The target is an SCO family protein from Frankiaceae.

Target sequence: MPKPTTTLTDAAGNPFDLRAATAGKVTMVFFGFTSCPDICPTTMADLAAARSLLTPAQREDLKVVFVATDPERDTPAAVRRWLGQFDASFIGVTGTWDDVVGLAGQLGVPLAPPRQDPDGARVVPHGSQVTAFGPDGVARVAYQAGTTVVDYAHDIPLLIRGEH

Starting binder sequence: NMYSRAAATLLLMKVFKELGIQPTQEEFQKIRDAMHERFFKGMDGMTAEEVLKKKGLTLKDMKKWVLKWLQ

Predicted complex (target, then binder):
């Protein structure tokens, strides 16, 4: 499955083309929102830790893309600040709901619109998977909840070399 | 408890960076799990800084703890 061509918006407010911006790189794509109480920060921290265990050369061959699923709250600046807690190299992207859902659909990631619980809490249903693309731009792995730092750190060098 | 795991992970990353030590993958995971169990258990919703402040610990204390773990 090739990288989608949908244009989104990066943290600086510029057009972001996933395929062009990540060309030749192992790319991890995760859909989430910055007010997510547990799975999103856990996933991003684990990816940051895995990246910290790589060599400098391997780090240059990896892109991590966070696609915001709550565009009303998650402005480009808010996403950038939130990602900075984990790794300054992580790419935050935003877009219209239609574009985000379209991208998620191409990757088989279930999304539903943000909603309010009866207690007033905002809920943003999303899939918990991380989609990994090889340097050739083809999806190789979908990592599910429960994937560990060791799993990511083991696999990334293999994905870089095309050996996964 | 997944949010406290994120805080423990981030703290351990900072500790290794400041010590100038590159751990093995297995060392990182074992030490992170131990750090979470000992210091972060029951501390959901708190940053690593908030957890350390609540426990009366400093980053220097955590560096010493990690170094003892590495032997």
């Amino acid at each position: 499955m090739p990288k989608p061509t949908t244009t989104l918006t990066d943290a600086a407010g510029n057009p972001f083309d996933l395929r062009a911006a990540t060309a030749g790189k192992v790319t991890m794509v995760f859909f989430g929102f910055t007010s997510c109480p547990d799975i999103c920060p856990t996933t991003m921290a684990d990816l940051a830790a895995a990246r910290s265990l790589l060599t400098p050369a391997q780090r240059e061959d990896l892109k991590v893309v966070f696609v915001a699923t709550d565009p009303e709250r998650d402005t480009p600046a808010a996403v950038r600040r939130w990602l900075g807690q984990f790794d300054a190299s992580f790419i935050g992207v935003t877009g219209t709901w239609d574009d985000v859902v379209g991208l998620a659909g191409q990757l088989g990631v279930p999304l539903a619109p943000p909603r309010q619980d009866p207690d007033g809490a905002r809920v943003v249903p999303h899939g918990s998977q991380v989609t990994a693309f090889g340097p050739d731009g083809v999806a190789r792995v979908a990592y599910q909840a429960g994937t560990t730092v060791v799993d990511y750190a083991h696999d990334i060098p293999l994905l870089i070399r095309g050996e996964h | 408890n997944m949010y406290s795991r994120a805080a423990a992970t981030l703290l351990l990353m900072k500790v290794f960076k400041e010590l100038g030590i590159q751990p093995t993958q297995e060392e990182f995971q074992k030490i992170r799990d131990a750090m979470h169990e000992r210091f972060f258990k029951g501390m959901d919703g708190m940053t690593a800084e908030e957890v350390l402040k609540k426990k009366g610990l400093t980053l220097k204390d955590m560096k010493k703890w990690v170094l003892k773990w590495l032997q």

Every structure and every effect on binding described here is a computed prediction, not a measurement.

The first mutant changes Q to F at position 25, in the binder's second helix, where the glutamine rests against target L53 and A153 and hydrogen-bonds to the A153 backbone. When this edit is introduced into the starting design, predicted binding improves greatly. The ring gives up the hydrogen bond but keeps both neighbours and reaches target V150 and H154. Covering this mostly nonpolar patch probably outweighs the lost bond. The mutant becomes the current lead.

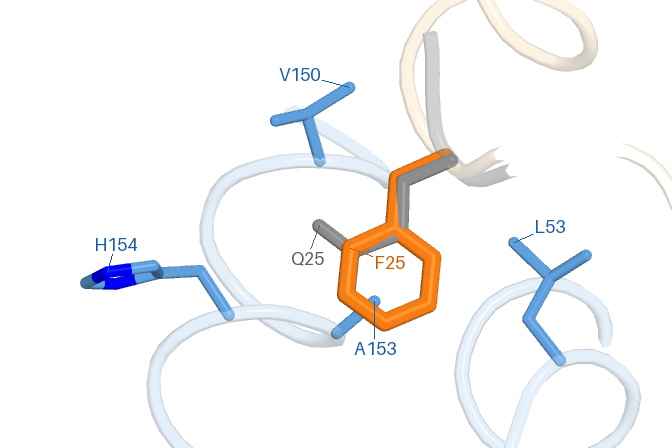
Q to F at position 25, with the old side chain in gray, the new one in orange, and target L53, V150, A153 and H154 in blue. Each close-up shows one of several predicted models, with close polar atoms joined by dashes; the text goes by what most predictions agree on, which may be fewer bonds.

In the binder's first helix, A6 sits against target P41. The effect of A to G at position 6 on predicted binding is strongly negative. The mutant cannot be placed reliably on the target, so its contacts are unknown. Glycine removes the methyl group that meets the proline and also tends to loosen helices; either could be responsible. A6 stays.

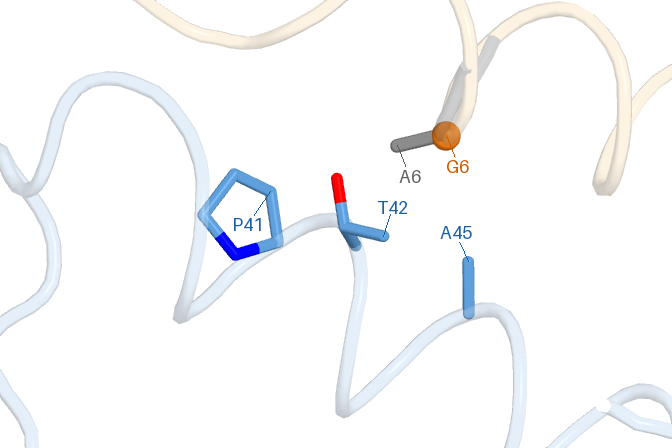
A to G at position 6, overlaid on the current lead's pose, with target P41, T42 and A45.

The next mutant pairs R to M at position 32 with W to Q at position 69. Binder R32, in the second helix, forms a salt bridge with target D46, while W69, in the fourth, has no lasting contact with the target. The prediction is that the pair strengthens binding. Neither new residue holds a target contact, and binder R5 now bridges to D46. That exchange of partners may help, but the gain cannot be assigned to either edit. Both pass into the current lead.

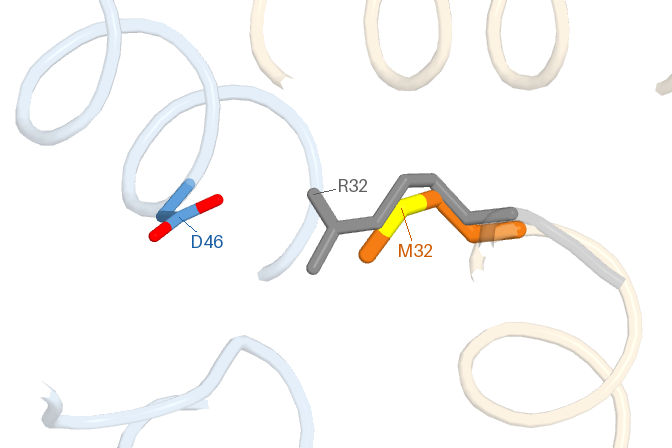
R to M at position 32, with target D46.

Binder L10, in the first helix, lies against target A45 and F86. When L to E at position 10 is introduced into the current lead, modelled binding declines sharply. The glutamate only grazes target Q85, and a new hydrogen bond from binder Y3 to the target's P37 backbone does not compensate. A carboxylate is probably a poor substitute for leucine beside a methyl group and an aromatic ring. L10 is kept.

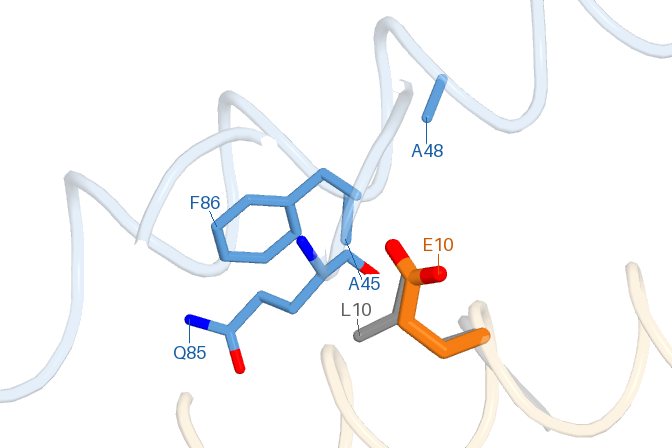
L to E at position 10, with target A45, A48, Q85 and F86.

F to A at position 25 removes the binder ring that covers target L53, V150, A153 and H154. The effect on computed binding is positive. The alanine touches just V150, and the binder loses both the R5 salt bridge to target D46 and a Q29 hydrogen bond to the target's V150 backbone. These losses do not explain the gain, though a small nonpolar residue may let the helix sit more comfortably. A25 joins the current lead.

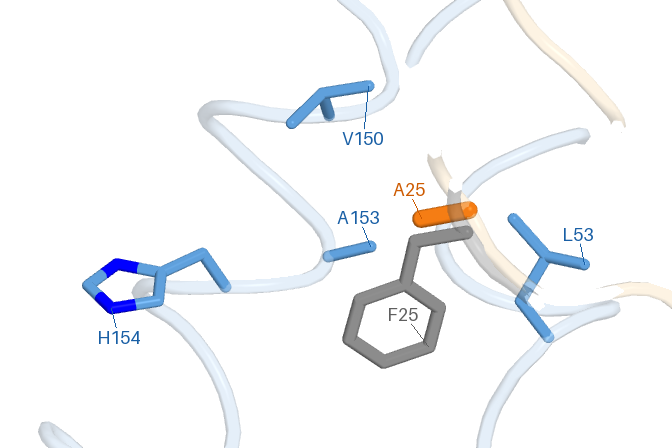
F to A at position 25, with target L53, V150, A153 and H154.

Next along the second helix, binder E26 only brushes target V150. The expectation is that E to Y at position 26 leaves binding essentially unchanged. The tyrosine makes the same glancing contact, which suggests that the position lies too near the rim for an aromatic ring to find useful surface. The edit is not carried forward.

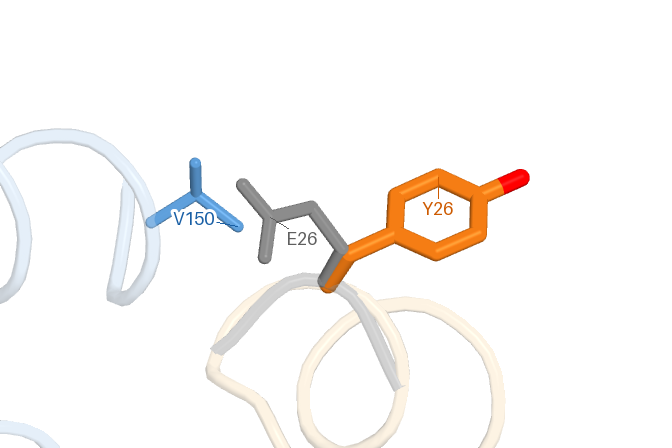
E to Y at position 26, with target V150.

Another mutant changes L to H at position 10, replacing the leucine that meets target A45 and F86. When this edit enters the current lead, predicted binding falls steeply. The histidine hydrogen-bonds to the backbone of target Q85 but loses the leucine's packing, and binder F28 slips off target V149. As with glutamate, a polar side chain seems unable to replace the hydrophobic fit. The leucine remains.

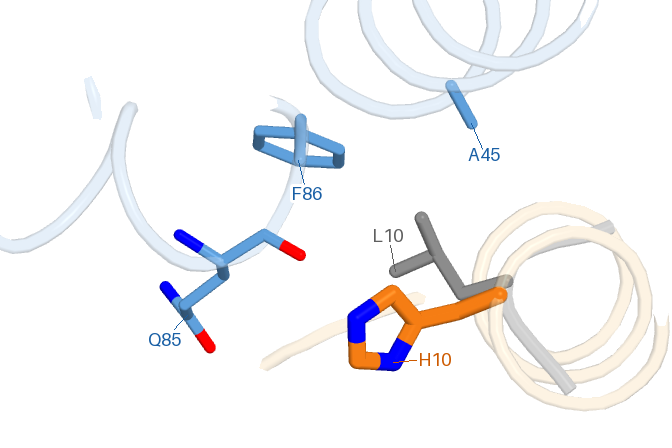
L to H at position 10, with target A45, Q85 and F86.

A to W at position 25 puts an indole where the binder's alanine touches target V150. The modelled effect on binding is strongly negative. The tryptophan lies against target L53, A153 and H154 instead. Binder R5 regains its salt bridge to target D46, but binder Q29 loses its hydrogen bond to the target's V149 backbone. Since alanine also outperforms phenylalanine, a plausible reading is that bulk here disturbs the seating of the second helix. The current lead keeps A25.

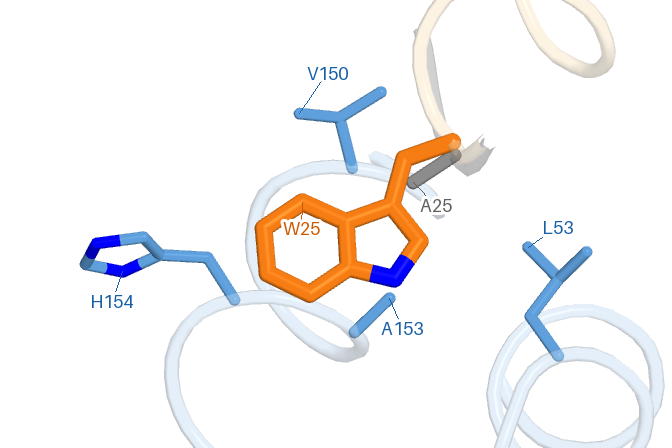
A to W at position 25, with target L53, V150, A153 and H154.

Near the start of the first helix, binder Y3 leans on target P41. The prediction is that Y to Q at position 3 leaves binding about where it is. The glutamine settles against target D38 instead, so the contact between ring and proline appears replaceable. The current lead is unchanged.

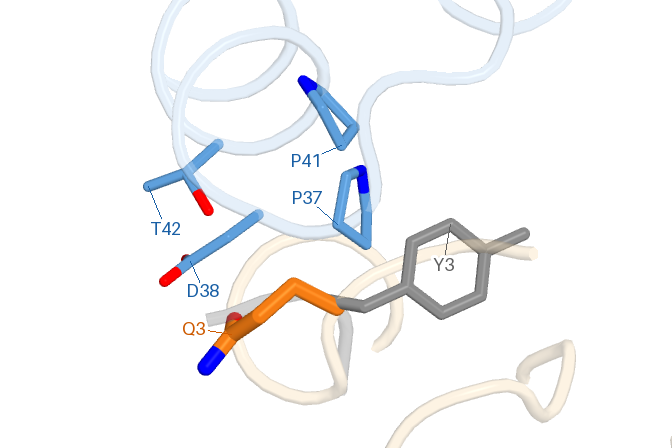
Y to Q at position 3, with target P37, D38, P41 and T42.

Further along that helix, binder M13 covers target A48 and A49. When M to W at position 13 is introduced, computed binding declines greatly. The tryptophan leaves the alanines for target S52, which it both touches and hydrogen-bonds to. The flexible methionine probably follows the surface over these small residues in a way that a broad, rigid indole cannot. M13 is retained.

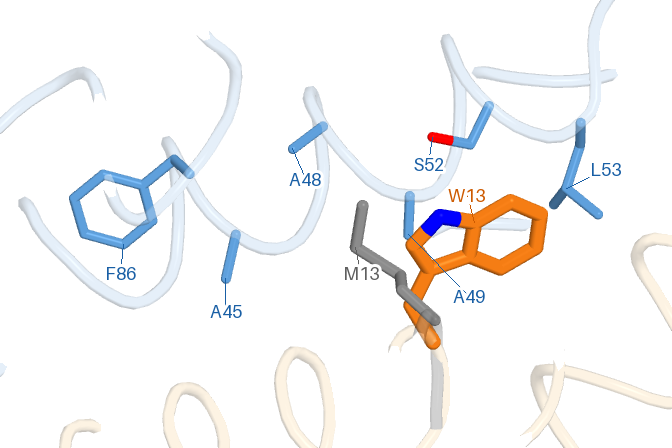
M to W at position 13, with target residues including A48, A49 and S52.

In the loop between the binder's first two helices, one mutant combines Q to F at position 22 with T to M at position 24. Q22 hydrogen-bonds to the backbone of target S52 and L53, and T24 skims L53. The joint effect on predicted binding is neutral. The phenylalanine just reaches target R59, the methionine finds no stable partner, and binder E26 closes onto target V150. The loop's hydrogen bonds may be dispensable, or their loss may be offset by the other changes. Neither edit is adopted.

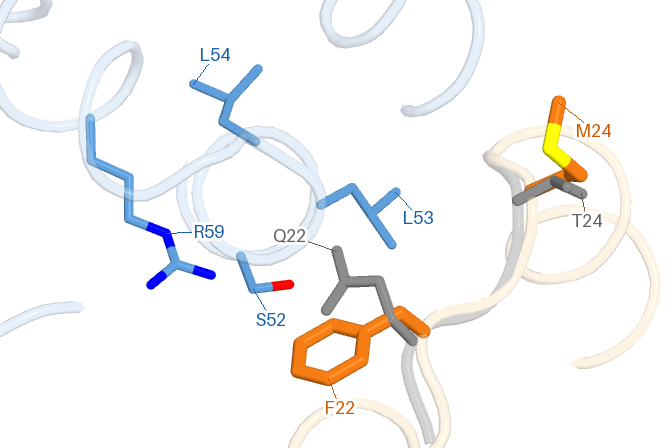
Q to F at position 22 and T to M at position 24, with target S52, L53, L54 and R59.

Y to F at position 3 takes the hydroxyl off the binder ring that rests on target P41. This edit is expected to leave binding much the same. The phenylalanine makes only light contact with target P37, D38, P41 and T42, implying that neither the hydroxyl nor close packing at this position contributes much. Y3 stays in the current lead.

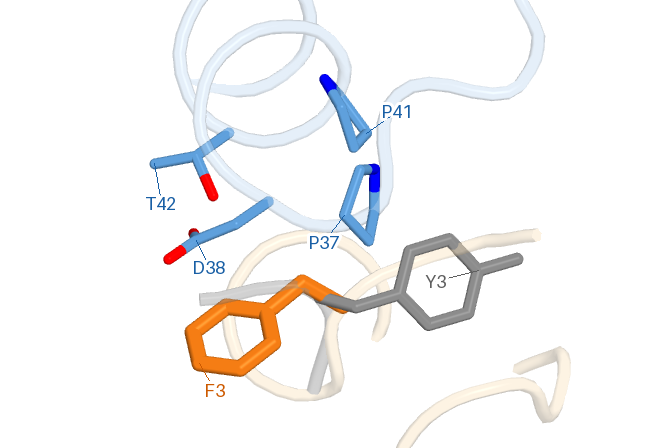
Y to F at position 3, with target P37, D38, P41 and T42.

Binder F28, in the second helix, nestles among target A49, L53 and V149. When F to R at position 28 is introduced, predicted binding drops sharply. The arginine keeps only A49. Binder P23 also parts from target L53, and binder Q29 loses its hydrogen bond to the target's V149 backbone. A charge probably suits this hydrophobic patch badly, and the wider losses suggest that the ring helps hold its neighbours in place. F28 is kept.

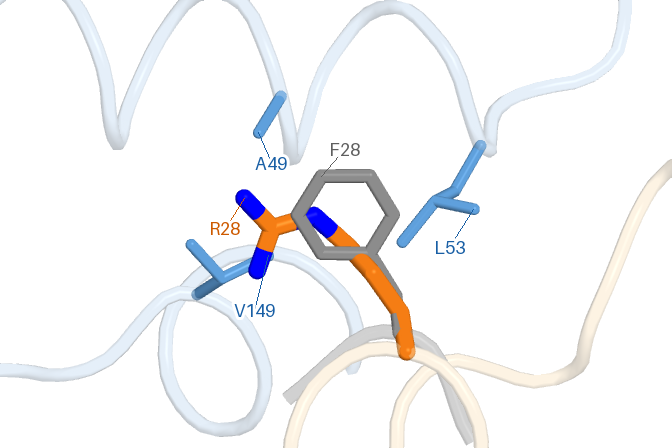
F to R at position 28, with target A49, L53 and V149.

At the tip of the first helix, binder M2 lies against target D38 and T42, and its backbone hydrogen-bonds to T42. The effect of M to Y at position 2 on modelled binding is neutral. The tyrosine keeps the D38 contact and lets go of T42, so the interactions with that threonine appear to be minor or replaceable. The current lead stands.

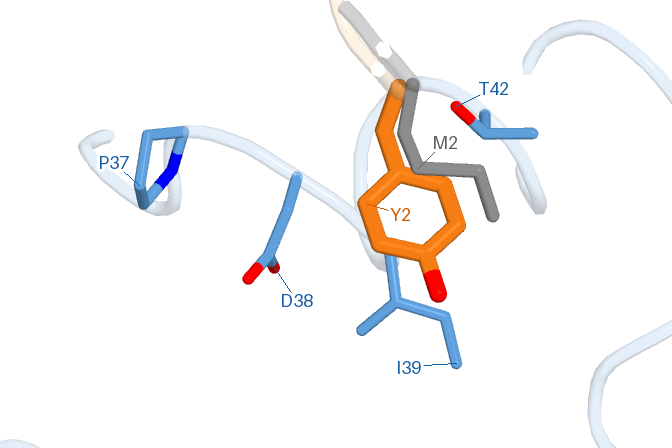
M to Y at position 2, with target P37, D38, I39 and T42.

The next mutant carries A to T at position 25 and Q to F at position 29. Both original residues touch target V150 from the second helix, and Q29 also hydrogen-bonds to the target's V149 backbone. The prediction is that the pair weakens binding. The threonine meets target L53, V150 and A153, while the phenylalanine stays on V150 without the hydrogen bond. Binder F28 loses target V149, although binder R5 bridges to target D46 again. Added bulk or the missing bond could be the cause, and the edits cannot be judged separately. Both are dropped.

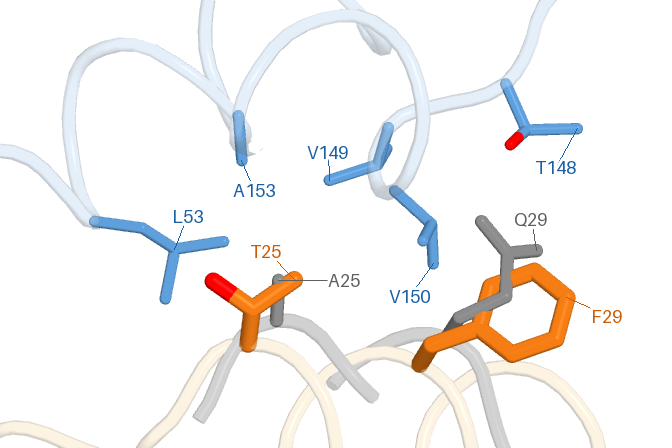
A to T at position 25 and Q to F at position 29, with target L53, T148, V149, V150 and A153.

Y to F at position 3 now comes together with E to K at position 26. In the current lead, the tyrosine rests on target P41 and the glutamate grazes target V150. When both edits are introduced, computed binding holds steady. The phenylalanine sits on P41, and the lysine is as loosely engaged with V150 as the glutamate. Tolerance of a reversed charge fits a peripheral role for position 26. Neither edit is kept.

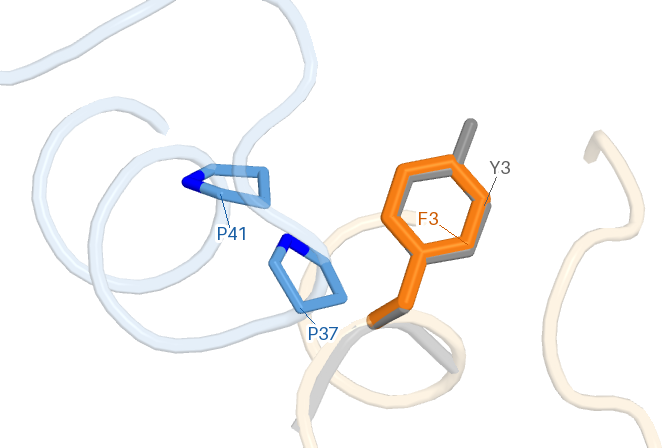
Y to F at position 3 in the double mutant, with target P37 and P41.

Y to V at position 3 trades the ring on target P41 for a short, branched side chain. The predicted effect on binding is neutral. The valine contacts target D38, binder M2 reaches target Q85, and binder R5 pairs with target D46. That salt bridge accompanies better, worse and unchanged predictions, so it is unlikely to decide the outcome by itself. The current lead keeps its tyrosine.

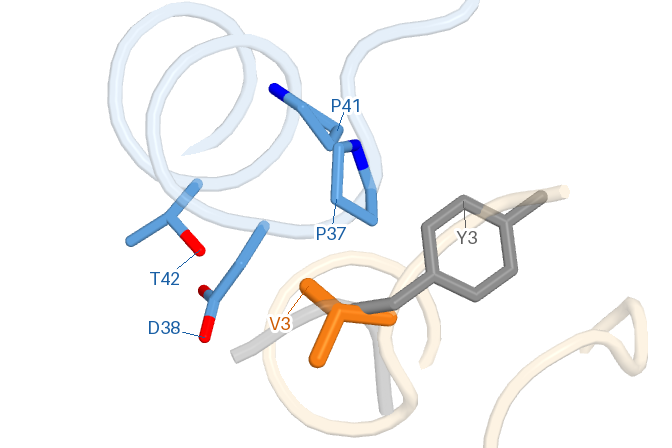
Y to V at position 3, with target P37, D38, P41 and T42.

Another mutant joins M to N at position 2 with F to V at position 28. The methionine engages target D38 and T42, and the phenylalanine spans target A49, L53 and V149. Together the edits are expected to weaken binding. The asparagine retains only D38 and the valine only L53. Binder Q29 gains target T148, but binder L10 leaves target A45, and binder Q22 loses its hydrogen bonds to the target backbone. Given the other results at these positions, the smaller residue at 28 is the likelier cause, though this mutant does not isolate it. The edits are set aside.

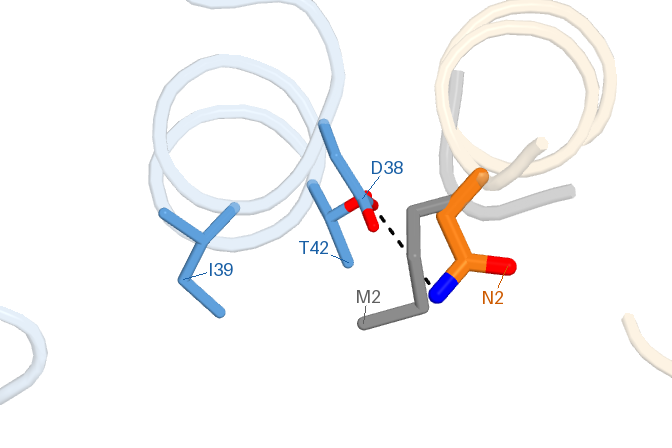
M to N at position 2, with target D38, I39 and T42.

The best design overall is the current lead, which differs from the start by Q to A at position 25, R to M at position 32 and W to Q at position 69. It is predicted to bind far better than the start, and its interface is modelled with confidence.

Final binder sequence: NMYSRAAATLLLMKVFKELGIQPTAEEFQKIMDAMHERFFKGMDGMTAEEVLKKKGLTLKDMKKWVLKQLQ

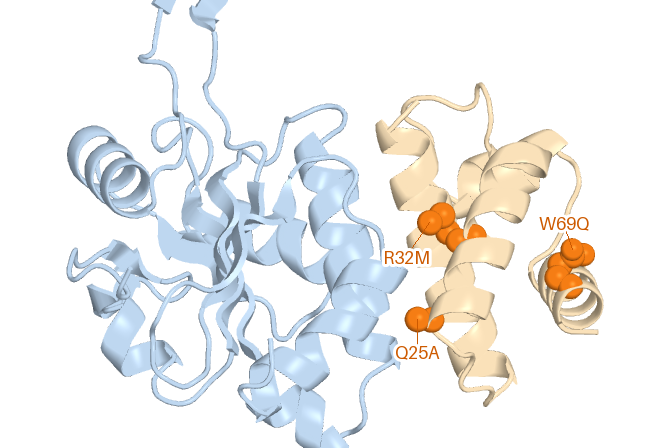
The whole final complex, with the target in pale blue, the binder in pale orange and the side chains that differ from the start as orange spheres.

The predictions favor a closely fitted, nonpolar face across the binder's first two helices. On the first, that means alanine at position 6 against target P41, leucine at 10 against target A45 and F86, and a flexible methionine at 13 over target A48 and A49. On the second, it means phenylalanine at 28 across target A49, L53 and V149, and a small nonpolar residue at 25 beside target V150. Glutamine at 29, hydrogen-bonded to the target backbone, looks worth keeping, as do methionine at 32 and glutamine at 69, although the evidence for these comes only from paired edits.

Binder positions 2, 3 and 26, and the loop pair 22 and 24, accept quite different side chains with little predicted change. The edits to avoid are glycine at 6, polar or charged residues at 10, a charge or probably a smaller side chain at 28, and tryptophan at 13 or 25. In these predictions, a new hydrogen bond or salt bridge does not make up for disturbing the central hydrophobic fit.